# Minibinder variants against a Chryseobacterium DUF4136 protein

The target is a DUF4136 domain-containing protein from Chryseobacterium.

Target sequence: MKIHLYVYLFLFLNCQSQSADHNTFSQKAEIQFEDNYHYPYSLTEKNFLVIDTQDKMDQIYSTIHKKNGGRRLAPIPAITDEDTFIIIKPALRNSNDVSVEKMTIDNGTLYIKVKAFNNPNFSQTSRTSPNILLKILKKISVKKVVTQYLKSTS

Starting binder sequence: SLAASIASFFLATLAYMANFEVEDDEDSKDFYYDFKELRKEFANVARAFFKAARNGASKKELRKLHKLGRGLLKQFRYYQGEYRAFRAQ

All structures and effects described here are a model's predictions, plausible but not confirmed by measurement.

## Along the target loop from Ile76 to Glu82

Gln75Tyr, in binder helix 3, is predicted to weaken binding relative to the starting design, which remains the baseline. Gln75 hydrogen-bonds to the backbone of target Ile76, whereas the tyrosine design cannot be placed reliably on the target. A bulky ring is probably unable to reproduce the amide's fit against the backbone.

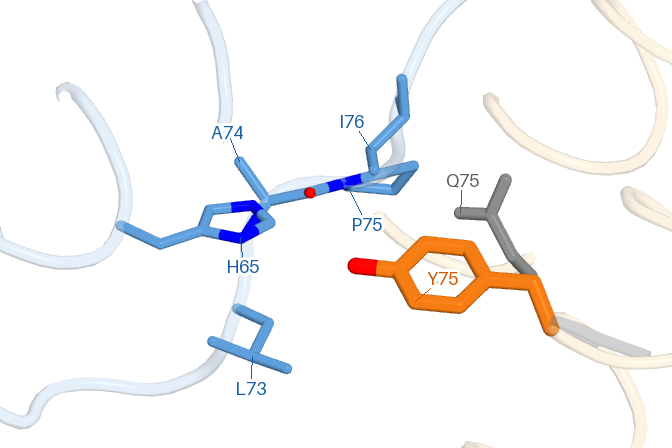
Gln75Tyr laid onto the baseline pose, with the old side chain gray, the new one orange, and target His65 and Leu73 to Ile76 blue. Dashes in these pictures mark polar contacts in a single prediction; the description keeps to bonds found in a majority of the models.

Ala48Val, in helix 2, is predicted to boost binding greatly. Alanine touches only target Glu82, while valine also reaches Thr80, and binder Arg47 gains a salt bridge to that glutamate. The branched side chain likely fills space that alanine leaves open. This design becomes the baseline.

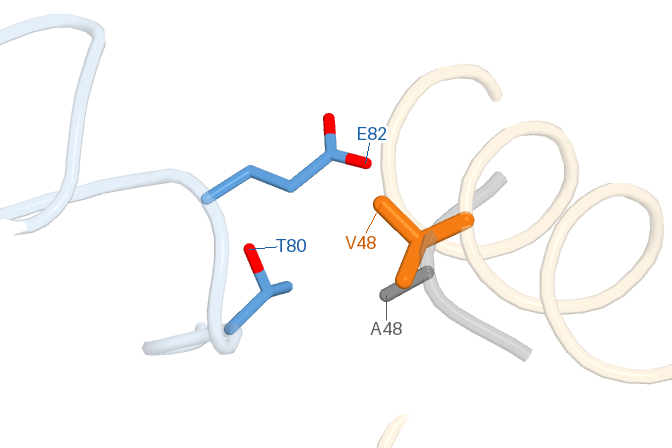
Ala48Val beside target Thr80 and Glu82.

## Helix 2 and the target's charged side chains

Lys40Leu leaves predicted binding about the same and is not kept. The salt bridge to target Glu34 disappears, and leucine finds no lasting partner. Binder Glu37 picks up contact with target Pro75, while binder Tyr79 loses target Arg72. The salt bridge appears dispensable.

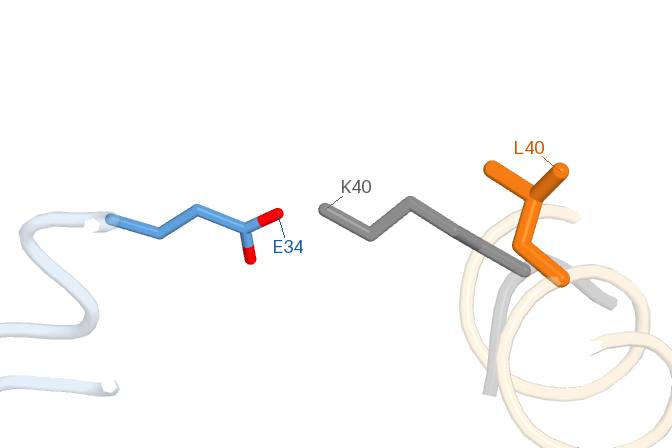
Lys40Leu with target Glu34.

Asp30Ile has essentially no predicted effect. Aspartate makes a salt bridge to target Arg71 and a backbone hydrogen bond to target Arg72. Isoleucine instead rests against Arg72 in a shifted pose, so packing may offset the lost polar contacts. The baseline keeps Asp30.

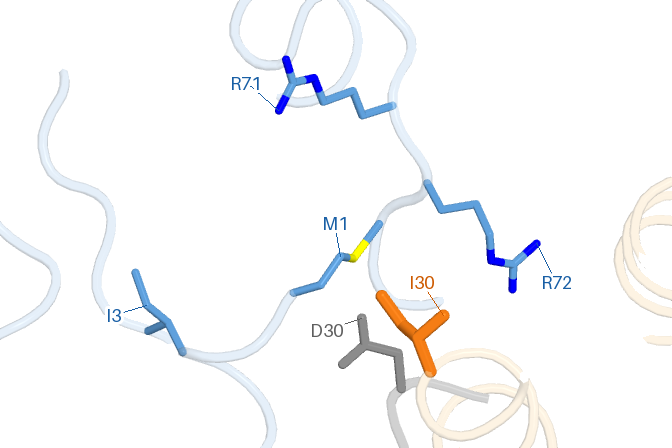
Asp30Ile with target Met1, Ile3, Arg71 and Arg72.

For Phe31Glu, the predicted effect is negative. Phenylalanine lies against target Arg72, but glutamate only grazes Arg71. The pose moves, and binder Asp30 loses its backbone hydrogen bond to target Arg72. An opposite charge seems a poor substitute for a ring that can lie along arginine, and Phe31 stays.

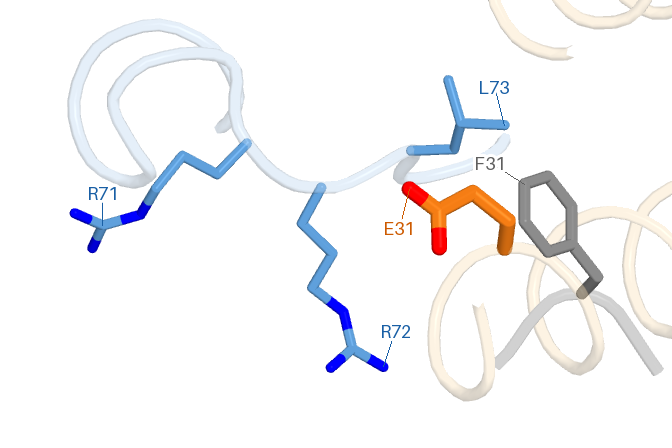
Phe31Glu near target Arg71, Arg72 and Leu73.

Lys51Ser is predicted to diminish binding and is set aside. Lysine forms a salt bridge with target Glu82, while the short, neutral serine makes no consistent contact. Binder Tyr79 also loses target Arg72, but that happens with Lys40Leu at no evident cost, so the missing salt bridge is the likelier cause.

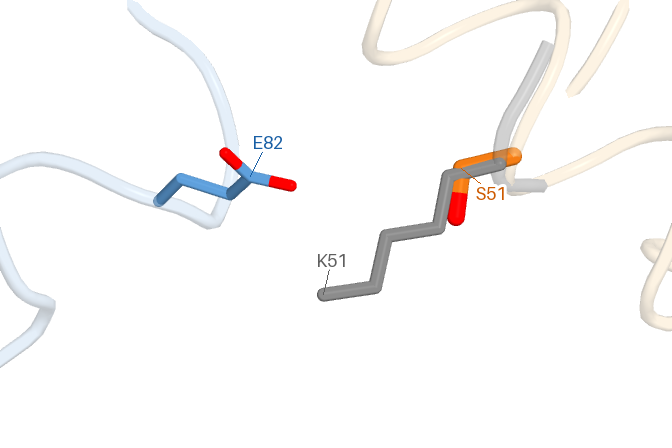
Lys51Ser opposite target Glu82.

## Around target Ala78 and the N-terminal segment

With Leu68Ala in helix 3, the predicted effect is strongly negative. Leucine sits against target Gln54, whereas alanine only brushes target Ala78. The binder shifts, and its Glu41 loses a hydrogen bond to the backbone of target Ala78. Leu68 is retained, and its bulk probably helps seat both helices.

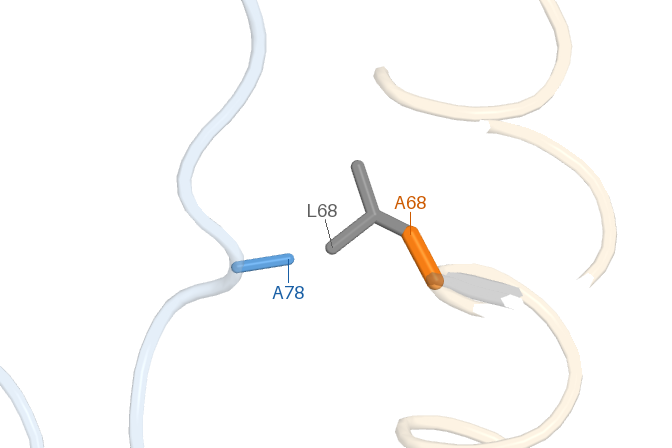
Leu68Ala near target Ala78, with the baseline binder laid onto the new pose.

Tyr33Phe, in helix 2, makes little difference to predicted binding and is not carried forward. Neither ring holds a contact with the target, which likely explains why removing the hydroxyl is tolerated.

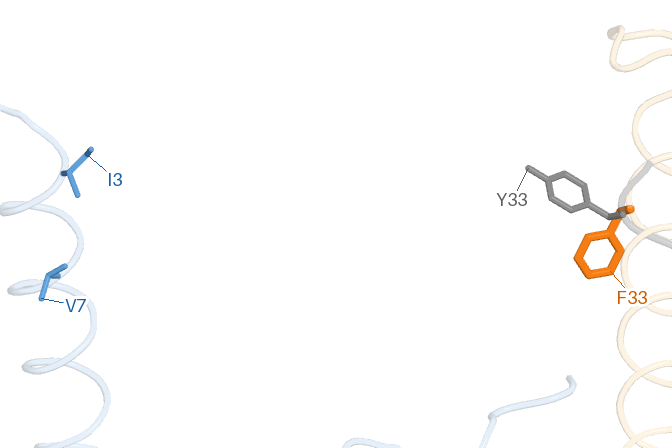
Tyr33Phe with target Ile3 and Val7.

Glu41Asp, also in helix 2, is predicted to strengthen binding. Glutamate hydrogen-bonds to the backbone of target Ala78 and forms a salt bridge with target Lys135. Aspartate, one methylene shorter, only skims those residues and Pro77, and binder Tyr79 loses target Arg72. These contacts do not explain the gain. Asp41 joins Val48 in the baseline.

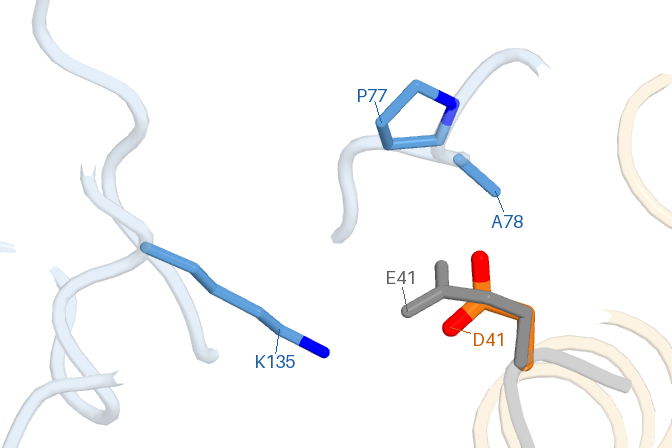
Glu41Asp among target Pro77, Ala78 and Lys135.

## Charges facing target Arg72 and Asp81

Predicted binding is about unchanged by Asp30Glu. The longer acid forms a salt bridge with target Arg72 in place of the backbone hydrogen bond to the same residue, apparently an even trade. Asp30 again stays.

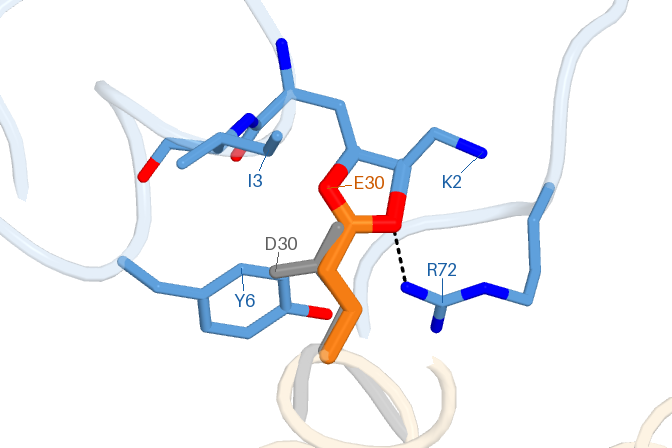
Asp30Glu with target Lys2, Ile3, Tyr6 and Arg72, the baseline binder laid onto the new pose.

Glu61Gln, in helix 3, has a neutral predicted effect. It removes a negative charge close to target Asp81, and the glutamine makes no stable contact. Elsewhere, binder Asp30 settles against target Arg72. Any repulsion from Glu61 seems minor, and the change is not adopted.

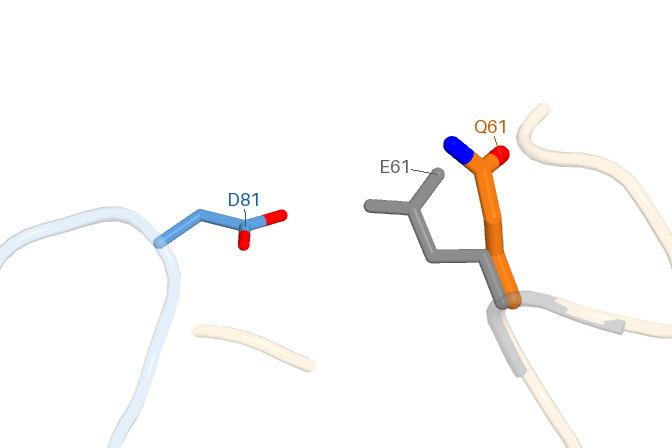
Glu61Gln near target Asp81.

## Helix 3 and the binder's tail

Gln75Tyr, now made alongside Val48 and Asp41, is predicted to weaken binding sharply. In this baseline, glutamine both touches target Ile76 and hydrogen-bonds to its backbone. Tyrosine once more yields no dependable pose, suggesting that the retained changes cannot compensate for it. Gln75 remains.

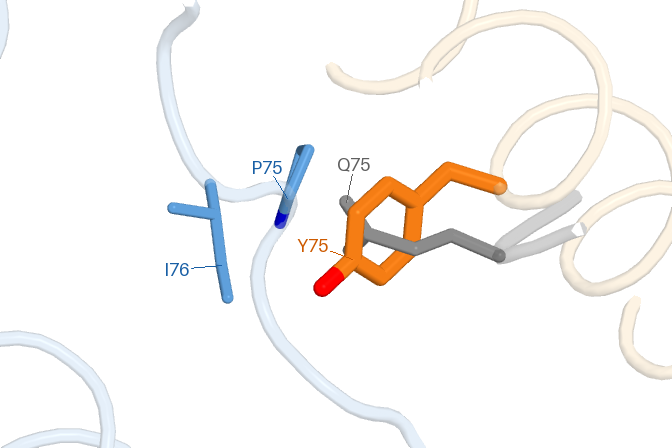
Gln75Tyr beside target Pro75 and Ile76.

Leu68Met is predicted to diminish binding greatly, so the baseline stands. Methionine contacts target Ile79 instead of Gln54, and binder Asp30 trades its backbone hydrogen bond to target Arg72 for a salt bridge. Taken with Leu68Ala, this suggests that the site needs leucine's branched shape as well as its nonpolar character.

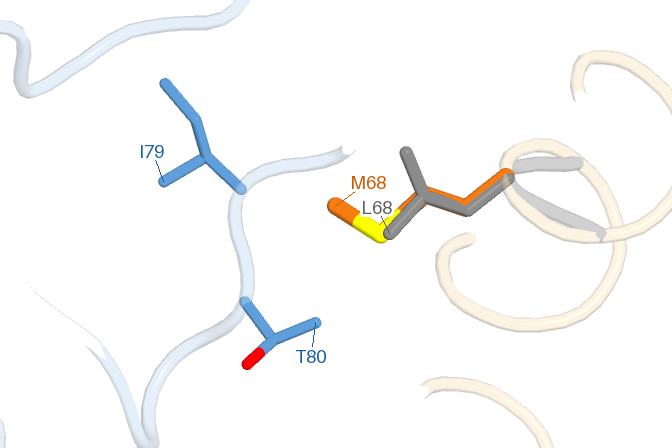
Leu68Met with target Ile79 and Thr80, the baseline binder laid onto the new pose.

Gln89Arg, at the binder's C-terminus, has no appreciable predicted effect and is not kept. Neither side chain engages the target. Binder Asp30 gains a salt bridge to target Arg72, with no apparent benefit.

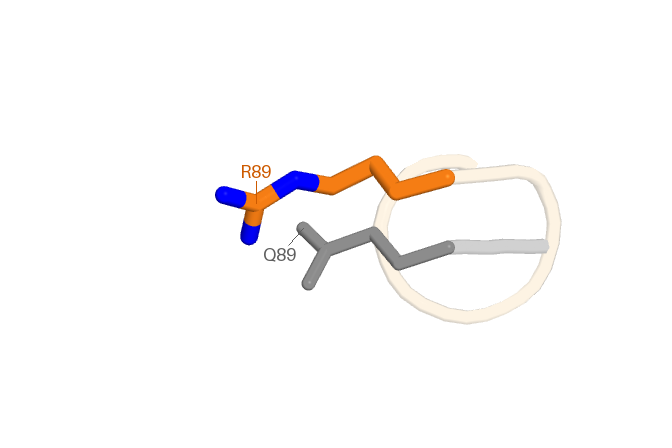
Gln89Arg, with no target residue close enough to draw.

## Along the target loop from Arg72 to Ile76

For Asp34Ile in helix 2, the predicted effect is positive. Aspartate forms a salt bridge with target Arg72 and touches Pro75. Isoleucine gives up the bridge and lies against both Leu73 and Pro75 of the target, a nonpolar patch that plausibly suits it better.

Nearby contacts rearrange and may contribute. Binder Tyr78 moves from target Leu73 to Arg72, and binder Tyr79 now touches that arginine and hydrogen-bonds to its backbone. Binder Asp30 loses its backbone hydrogen bond to it, and Phe31 its packing. Ile34 enters the baseline.

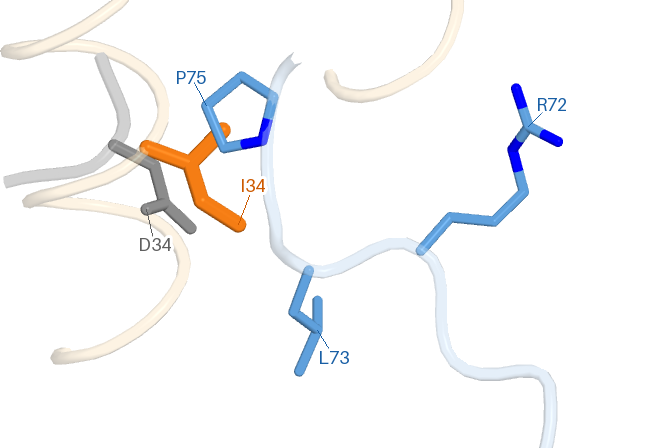
Asp34Ile with target Arg72, Leu73 and Pro75.

Gln75Glu is predicted to weaken binding severely and is not kept. Glutamine's hydrogen bond and packing at target Ile76 give way to a complex that cannot be modelled with confidence. Glutamate is nearly the same size but is charged and lacks the amide's hydrogen-bond donor. Together with the tyrosine designs, this points to a need for a compact, neutral donor.

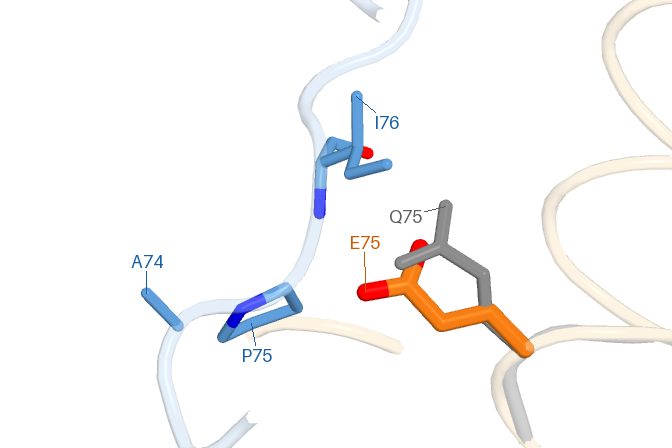
Gln75Glu laid onto the baseline pose, with target Ala74, Pro75 and Ile76.

## The interface as a whole

The best design is Asp34Ile/Glu41Asp/Ala48Val. It is predicted to bind far more strongly than the starting design, and its interface is modelled with confidence.

Best binder sequence: SLAASIASFFLATLAYMANFEVEDDEDSKDFYYIFKELRKDFANVARVFFKAARNGASKKELRKLHKLGRGLLKQFRYYQGEYRAFRAQ

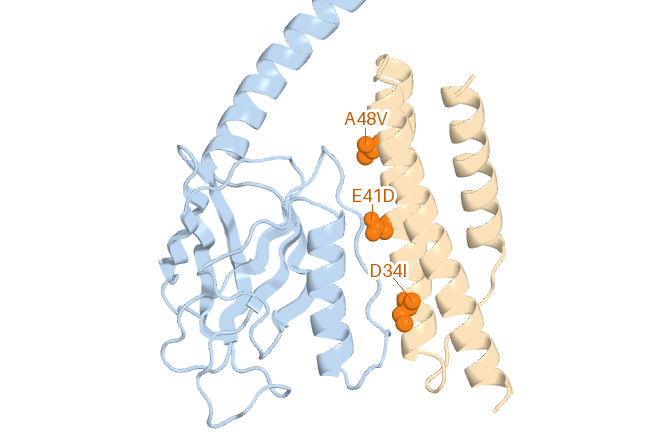
The whole complex, with the target pale blue, the binder pale orange and the Asp34Ile/Glu41Asp/Ala48Val side chains as orange spheres.

The predictions favor a binder whose helices 2 and 3 follow the target loop from Arg72 to Glu82 with branched nonpolar side chains. Binder Ile34 covers target Leu73 and Pro75, Val48 meets target Thr80 and Glu82, and Leu68 fits against target Gln54 and Ala78. Binder Leu38, Leu72, Tyr78 and Tyr79 add further contacts, though no design varies them.

Among the binder's polar positions, the predictions favor glutamine at 75 for the backbone of target Ile76, and lysine at 51, which joins Arg47 in pairing with target Glu82. They prefer aspartate to glutamate at 41, where in the best design it hydrogen-bonds to the backbone of target Ala78.

They argue against tyrosine or glutamate at binder position 75, alanine or methionine at 68, glutamate at 31 and serine at 51. The changes tried at 30, 33, 40, 61 and 89 matter little. Salt bridges alone are a poor guide here, since apart from Lys51's they come and go with no clear predicted cost or benefit of their own.